# Substitutions in a minibinder for ribosomal protein L27

The target is 60S ribosomal protein L27 from Bilateria.

Target sequence: GKVHENRGKVVLVLNIDDGTSDRPYSHALVAGIDRYPRKVTAAMGKKKIAKRSKIKSFVKVYNYNHLMPTRYSVDIPLDKTVVNKDVFRDPALKRKARREAKVKFEERYKTGKNKWFFQKLRF

Starting binder: SRREDRRHERRITRDLSRLANRLNREVDPMNIAALRRAIRTLRRARRAASREIKRLGLSKRFYDRIMGRFEENIQIYQDQIAELQ

The predicted pose of the binder on its target:
């Protein structure tokens, strides 16, 4: 899917719903990263690599006008039956949606693909 | 004291995290000149952090951790520049 930016964080746009007559702006379902993984090297032990590769994800709905398009796309398939707009009605479903995004982002990070999506400065 | 040291460590880490967040927001990853300016900013901050940590007498373990994180962060932008060239 297409990658957009909001306030310095990149997000993967999963779905865009058109506005209604009452709210005439598009809404974007997105998945993104709250806590970014740290750099790993081949010299690191397996335990250190695993700790540094953990990602904390989020799912949110944004007003599409608040997102800035980027030139980047990533093909990270999230299960639409798990990650959809209906999850925001139920905290348990939202937690499952965040976990689906976390699992898929961590899988992609470990392949080394789409490095720029996973890179932010962190102290 | 140990309590005082931990207070300073939290403050230094917080200040550096605010810098990182600003750079993450402002730096265009496709603009080599902006990336180079950000690296210079990080190097200046590294020197200042090194002086502050030494002045406060904080542990070598904390010093090494902060310097290592600077190195990792600088490497992110250096790798991005290399990708664009």
């Amino acid at each position: 899917g297409k990658v957009h930016e909001n306030r310095g964080k990149v997000v993967l746009v999963l779905n865009i719903d058109d506005g209604t007559s009452d709210r005439p702006y598009s809404h974007a379902l997105v998945a993104g990263i709250d806590r970014y993984p740290r750099k790993v090297t081949a010299a690191m032990g397996k335990k250190k690599i695993a700790k540094r590769s953990k990602i904390k994800s989020f799912v949110k709905v944004y007003n599409y006008n608040h997102l800035m398009p980027t030139r980047y796309s990533v093909d990270i398939p999230l299960d639409k039956t798990v990650v959809n707009k209906d999850v925001f009605r139920d905290p348990a479903l939202k937690r499952k949606a965040r976990r689906e995004a976390k699992v898929k982002f961590e899988e992609r990070y470990k392949t080394g693909k789409n490095k720029w999506f996973f890179q932010k400065l962190r102290f | 004291s140990r309590r005082e040291d931990r207070r300073h460590e939290r403050r230094i880490t917080r200040d550096l995290s605010r810098l990182a967040n600003r750079l993450n927001r402002e730096v265009d990853p496709m603009n080599i000149a902006a990336l180079r300016r950000a690296i210079r900013t990080l190097r200046r901050a590294r020197r200042a952090a090194s002086r502050e940590i030494k002045r406060l007498g904080l542990s070598k373990r904390f010093y090494d951790r902060i310097m290592g994180r600077f190195e990792e962060n600088i490497q992110i932008y250096q790798d991005q520049i290399a990708e664009l060239q």

All structures and outcomes here are model predictions, with no experimental measurement behind them.

## Round 1: Met16 and Ile20

How does the binder fare with methionine in place of Leu16 and isoleucine in place of Ala20?

Result: It ranks far worse than the starting design, which remains the incumbent. Both original helix 1 residues rest against the target's terminal Phe123, and Ala20 also meets its Leu121. The variant cannot be placed reliably. Branched isoleucine may crowd this spot, though methionine could share the blame.

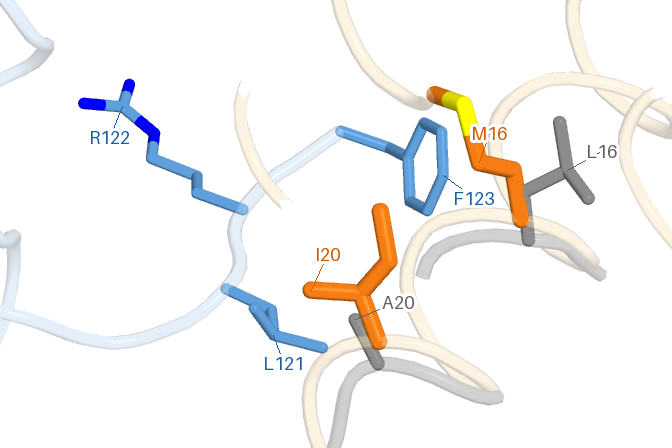
Ile20 and Met16 overlaid on the earlier pose near target Leu121 and Phe123, with old side chains gray, new ones orange and target residues blue. These views use one predicted model apiece and draw its polar contacts as dashes; some don't hold up in repeat predictions, and the text doesn't count them.

## Round 2: Arg21, Glu24 and Asn80

What follows from arginine in place of Asn21, glutamate in place of Asn24 and asparagine in place of Gln80?

Result: The ranking holds about level, and the incumbent stays. Like Asn24, Glu24 packs against target Lys120 and Leu121 and hydrogen-bonds to the latter's backbone, but it adds a salt bridge to Lys120. Asn80 hydrogen-bonds to target Gln119, while position 21 still finds no lasting partner. Lost packing at binder Arg25 and Ile76 may offset the gains.

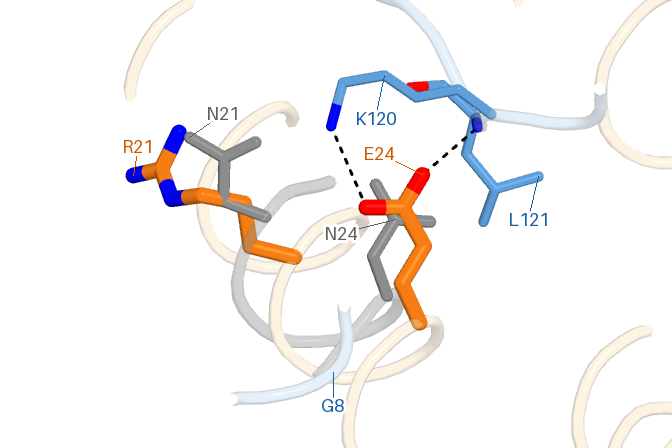
Glu24 and Arg21 with target Gly8, Lys120 and Leu121.

## Round 3: Phe17 and Val69

What happens with phenylalanine in place of Ser17 and valine in place of Arg69?

Result: Computed binding drops sharply, so neither is kept. In the incumbent, Ser17 grazes target Phe123 and Arg69 packs against it from helix 3, despite the like charge of target Arg38 nearby. No dependable pose emerges. Valine may be too short, or the added ring too bulky.

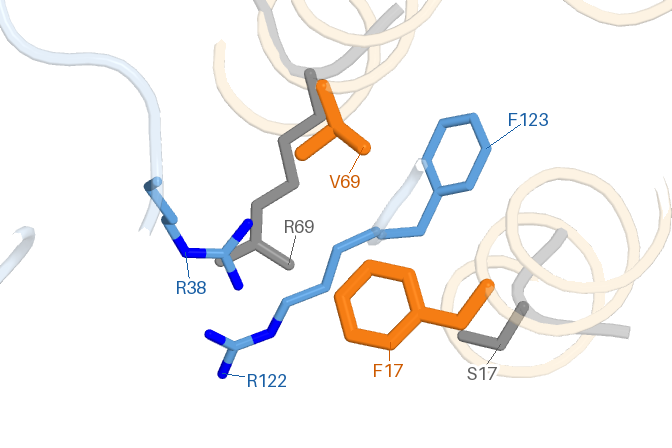
Phe17 and Val69 overlaid on the earlier pose near target Arg38 and Phe123.

## Round 4: Glu25, Leu70 and Asn75

How does the design rank with glutamate in place of Arg25, leucine in place of Phe70 and asparagine in place of Gln75?

Result: It ranks about the same and does not displace the incumbent. Position 25 still lies against target Arg7 and Gly8, suggesting that its charge matters little in this pose. Leu70 preserves hydrophobic contact with target Phe123, and position 75 still only brushes target Lys39.

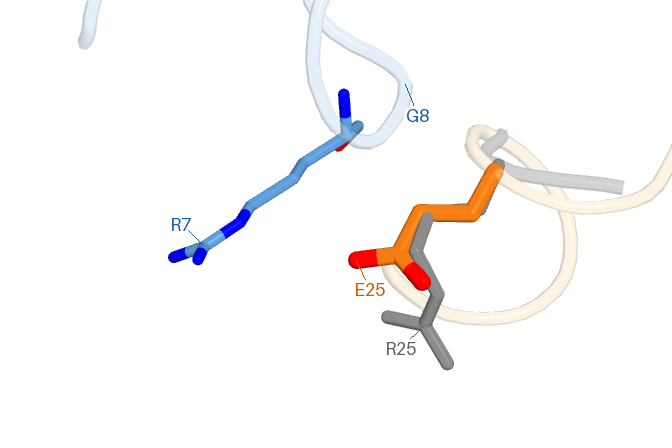
Glu25 with target Arg7 and Gly8.

## Round 5: Asp20 and Ile24

What comes of aspartate in place of Ala20 and isoleucine in place of Asn24?

Result: Computed binding is essentially unchanged, and the incumbent stands. Asp20 keeps contact with target Phe123 but loses Leu121. Ile24, whose side chain cannot hydrogen-bond, gives up the bond to target Leu121 and packs on that residue and Glu5. Binder Arg25 gains a salt bridge to Glu5 while Leu23 and Met30 lose their packing, apparently an even trade.

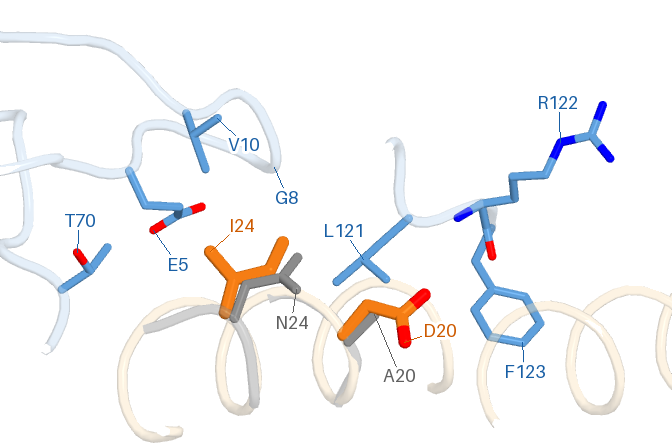
Ile24 and Asp20 near target Glu5, Leu121 and Phe123, with the old binder overlaid on the new pose.

## Round 6: Phe16, Trp70, Gln73 and Leu77

What is the effect of phenylalanine in place of Leu16, tryptophan in place of Phe70, glutamine in place of Asn73 and leucine in place of Tyr77?

Result: The variant ranks far worse and is dropped. Leu16 and Phe70 had flanked target Phe123, while Asn73 and Tyr77 met target Leu121, and Asn73 bonded to the backbone of target Arg122. The variant's placement is uncertain, perhaps because larger side chains leave the target's tail too little room.

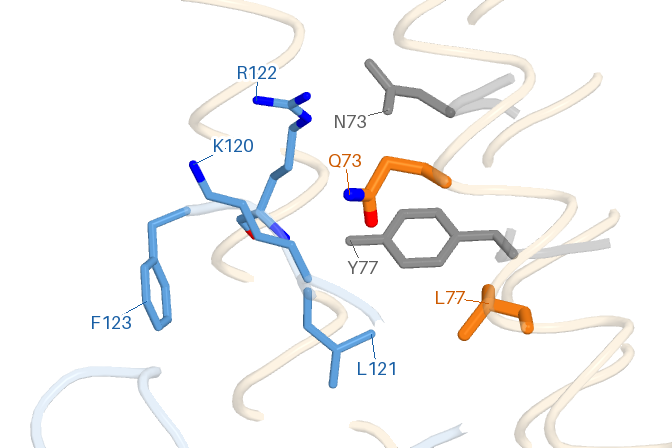
Gln73 and Leu77 with target Leu121 and Arg122.

## Round 7: Tyr69, Tyr72 and Gln73

How does helix 3 respond to tyrosine in place of Arg69, tyrosine in place of Glu72 and glutamine in place of Asn73?

Result: Computed binding falls steeply, leaving the incumbent in place. No trustworthy complex is predicted. Neutral tyrosine cannot reproduce binder Glu72's salt bridge to target Arg52, and the other substitutions may disturb contacts with target Arg122 and Phe123.

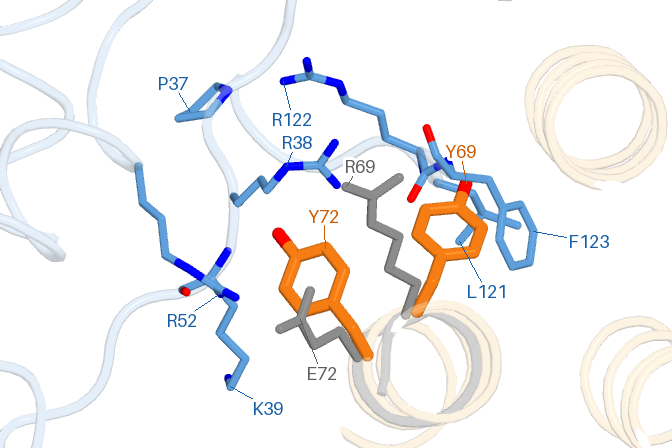
Tyr72 and Tyr69 overlaid on the earlier pose near target Arg52 and Phe123.

## Round 8: Tyr20, Met69 and Tyr70

Where does the binder land with tyrosine in place of Ala20, methionine in place of Arg69 and tyrosine in place of Phe70?

Result: It ranks far below the incumbent and is set aside. All the replaced residues border target Phe123, and the variant has no reliable pose. A large ring at 20 or a polar hydroxyl at 70 could spoil that hydrophobic fit, as could losing Arg69.

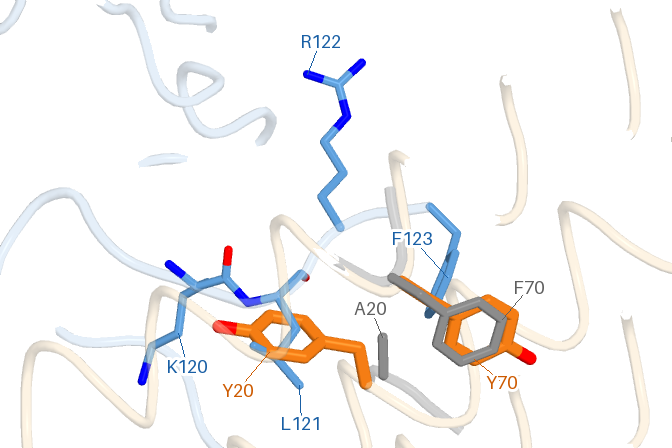
Tyr20 and Tyr70 overlaid on the earlier pose near target Leu121 and Phe123.

## Round 9: Met25, Pro76 and Leu80

What results from methionine in place of Arg25, proline in place of Ile76 and leucine in place of Gln80?

Result: Computed binding goes far down, and the incumbent stays. Arg25 had met target Arg7 and Gly8, Ile76 had packed on target Gln119 and Leu121, and Gln80 had skimmed target Tyr72. The new arrangement is unresolved. Proline is a plausible culprit, since it lacks the backbone amide hydrogen that helix 3 needs.

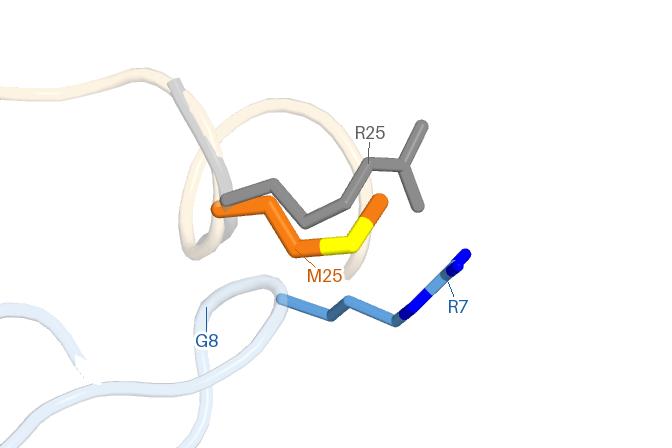
Met25 overlaid on the earlier pose near target Arg7 and Gly8.

## Round 10: Phe20, Asp25, Gln69 and Asp75

What happens with phenylalanine in place of Ala20, aspartate in place of Arg25, glutamine in place of Arg69 and aspartate in place of Gln75?

Result: This set ranks far worse and is discarded. Its position on the target is uncertain. Since round 4 tolerated an acid at 25 and a change at 75, suspicion falls more on replacing Ala20 and Arg69, both neighbors of target Phe123.

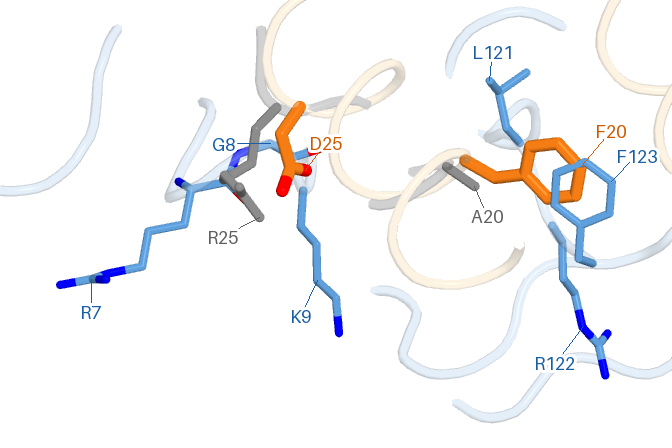
Asp25 and Phe20 overlaid on the earlier pose near target Arg7, Gly8 and Phe123.

## Round 11: Tyr24, Gln26 and Gly75

How does the binder fare with tyrosine in place of Asn24, glutamine in place of Glu26 and glycine in place of Gln75?

Result: Computed binding rises sharply, making this the new incumbent. The pose shifts, and Tyr24 trades asparagine's backbone bond for packing against target Val10, Thr70 and Trp116, while retaining Leu121. Position 26, previously unengaged, forms a backbone hydrogen bond with target Arg71, and binder Arg25 pairs with target Glu5. Gly75 makes no lasting contact. An aromatic ring suits this largely hydrophobic patch and probably drives the gain, though it is not tested alone.

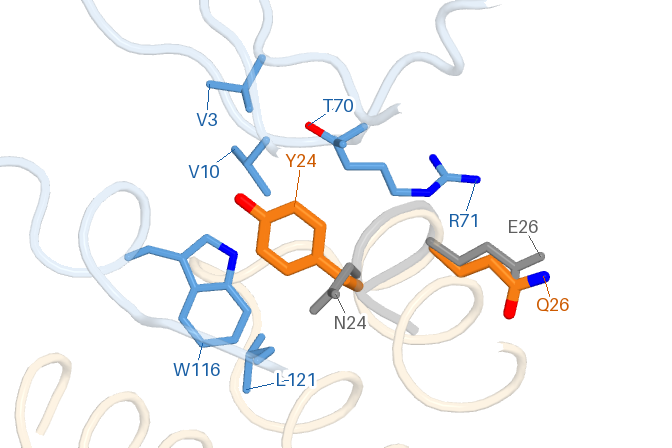
Tyr24 and Gln26 near target Val10, Thr70, Arg71 and Trp116, with the old binder overlaid on the new pose.

## Round 12: Arg21 and Lys52

What follows from arginine in place of Asn21 and lysine in place of Glu52?

Result: The variant ranks better and becomes the incumbent. Asn21 had only packed on target Glu5, whereas the longer, positive Arg21 forms a salt bridge with it and reaches target Arg7, Gly8 and Leu121. Tyr24 gains a hydrogen bond to the backbone of target Trp116. Binder position 52, on helix 2, stays out of contact. Arg21 found no partner in round 2, so any benefit probably depends on the shifted pose.

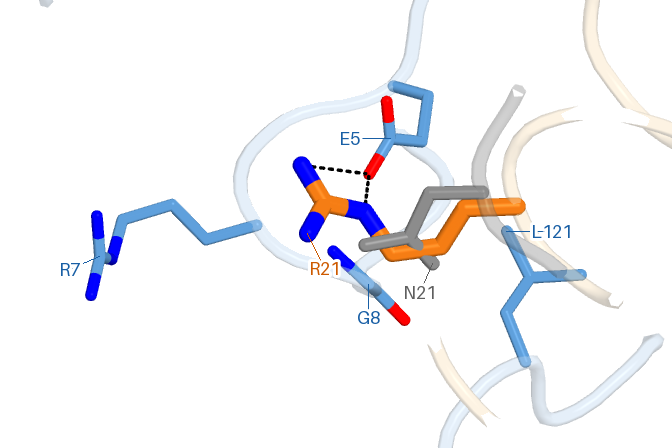
Arg21 with target Glu5, Arg7, Gly8 and Leu121.

## Round 13: Phe20, Phe24 and Ala79

What comes of phenylalanine in place of Ala20, phenylalanine in place of Tyr24 and alanine in place of Asp79?

Result: Computed binding goes down heavily, so the incumbent is retained. Phe24 still packs widely but lacks the hydroxyl, and the bond to target Trp116 disappears. Phe20 stays on target Phe123 as the pose shifts, while binder Thr13 and Leu16 lose it. Ala79 sheds faint contacts with target Lys39 and Lys115. Crowding at 20 and the missing bond may both contribute.

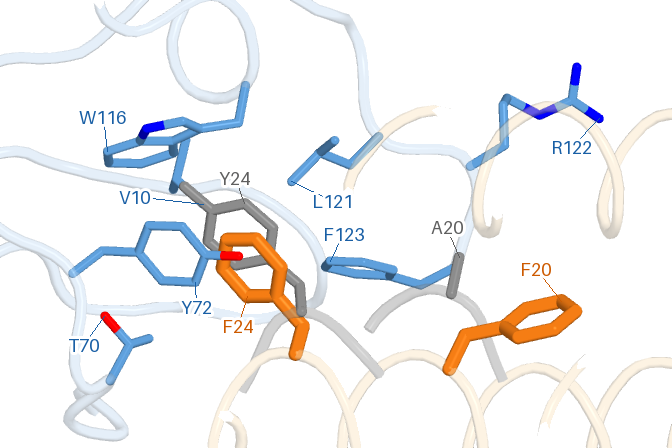
Phe24 and Phe20 with target Val10, Trp116, Leu121 and Phe123.

## Round 14: Thr17, Gln30, Phe35 and Asp50

How does the design rank with threonine in place of Ser17, glutamine in place of Met30, phenylalanine in place of Leu35 and aspartate in place of Ser50?

Result: It ranks better, and all four substitutions carry forward. Thr17 keeps serine's hydrogen bond to the backbone of target Phe123 and adds packing on Arg122, plausibly through its extra methyl group. Position 35 exchanges packing on target Trp116 for a slight touch of Tyr72, which binder Tyr24 and Val27 now pack against. Positions 30 and 50 remain off the interface. No single substitution can claim the gain.

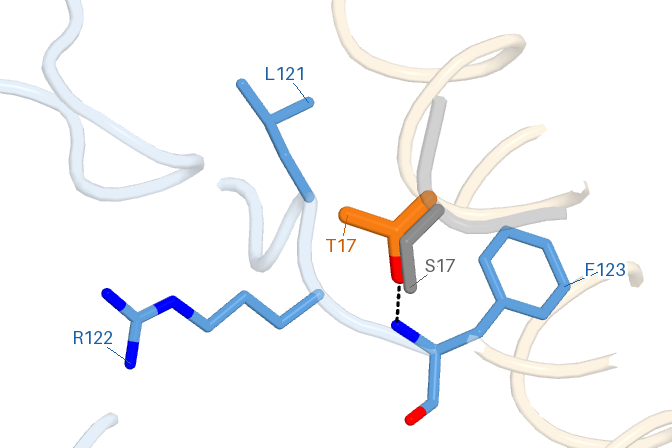
Thr17 with target Leu121, Arg122 and Phe123.

## Round 15: Met16, Gln29, Val66 and Arg70

What is the effect of methionine in place of Leu16, glutamine in place of Pro29, valine in place of Ile66 and arginine in place of Phe70?

Result: Computed binding drops a long way, and the incumbent holds. Leu16, Ile66 and Phe70 had surrounded target Phe123, while the loop residue Pro29 lay against target Arg71 and Tyr72. No credible pose is found. A charge in the hydrophobic cluster and a looser loop are both possible causes.

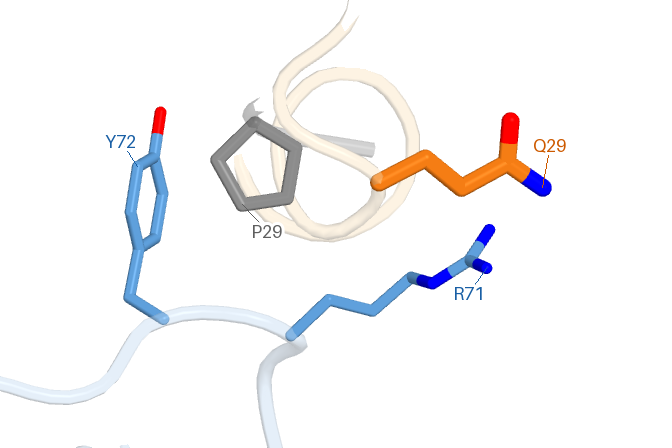
Gln29 overlaid on the earlier pose near target Arg71 and Tyr72.

## Round 16: Met25 and Ala27

What happens with methionine in place of Arg25 and alanine in place of Val27?

Result: The pair ranks far worse and is not adopted. Met25 still packs on target Glu5 and Met68, and adds Thr70, but cannot form the salt bridge to Glu5. The shorter Ala27 only grazes target Tyr72, and binder Gln80 loses that residue too. Charge at 25 may matter more now than in round 4, though the lost packing could also explain the fall.

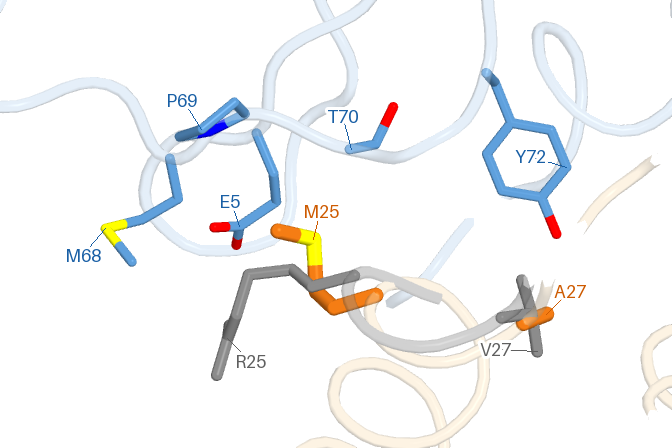
Met25 and Ala27 with target Glu5, Met68 and Tyr72.

## Round 17: Val35 and Pro65

What results from valine in place of Phe35 and proline in place of Arg65?

Result: Computed binding goes down, and the incumbent remains. Light contacts vanish between position 35 and target Tyr72 and between position 65 and target Phe123. The pose shifts, taking binder Thr13 and Leu16 off Phe123 and Thr17 off target Arg122. Proline may distort helix 3 and so affect contacts beyond its own.

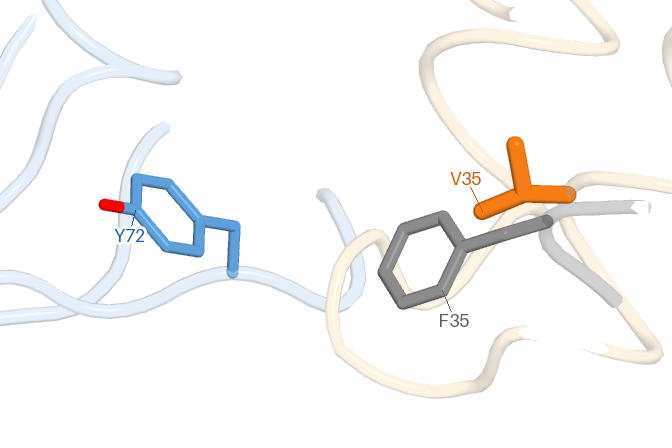
Val35 with target Tyr72.

## What the predictions favor

The best design comes from round 14 and ranks far better than the start. It combines the substitutions of rounds 11, 12 and 14.

Final binder: SRREDRRHERRITRDLTRLARRLYRQVDPQNIAAFRRAIRTLRRARRAADRKIKRLGLSKRFYDRIMGRFEENIGIYQDQIAELQ

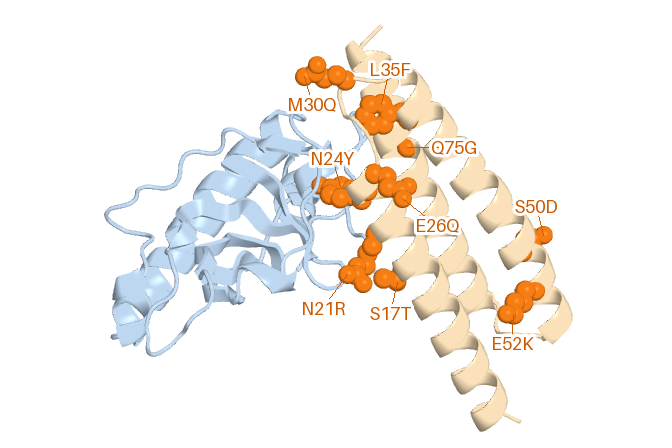
The final complex, with the target pale blue, the binder pale orange and side chains that differ from the start as orange spheres.

The predictions favor a close, mostly hydrophobic fit around target Phe123, supplied by binder Thr13, Leu16, Ala20, Ile66 and Phe70 together with Arg69. Position 20 appears to need a small side chain, and leucine is tolerated at 70 in the starting pose. A small hydroxyl-bearing residue at 17 bonds to the target's terminal backbone.

At binder position 24, the models favor tyrosine, which packs among target Val10, Thr70, Tyr72, Trp116 and Leu121 and hydrogen-bonds to the Trp116 backbone. Arginines at 21 and 25 complement target Glu5, while Val27 and Pro29 give nonpolar cover to target Tyr72. Along helix 3, polar side chains suit the target: Asn73 and Tyr77 bond to its Gln119, Asp79 to its Lys115 and Gln80 to its Tyr72.

The predictions disfavor bulky residues at 20, replacement of Arg69, proline within helix 3, and loss of the Tyr24 hydroxyl or the Arg25 salt bridge. Each was tried only alongside other substitutions, so these cautions are inferences.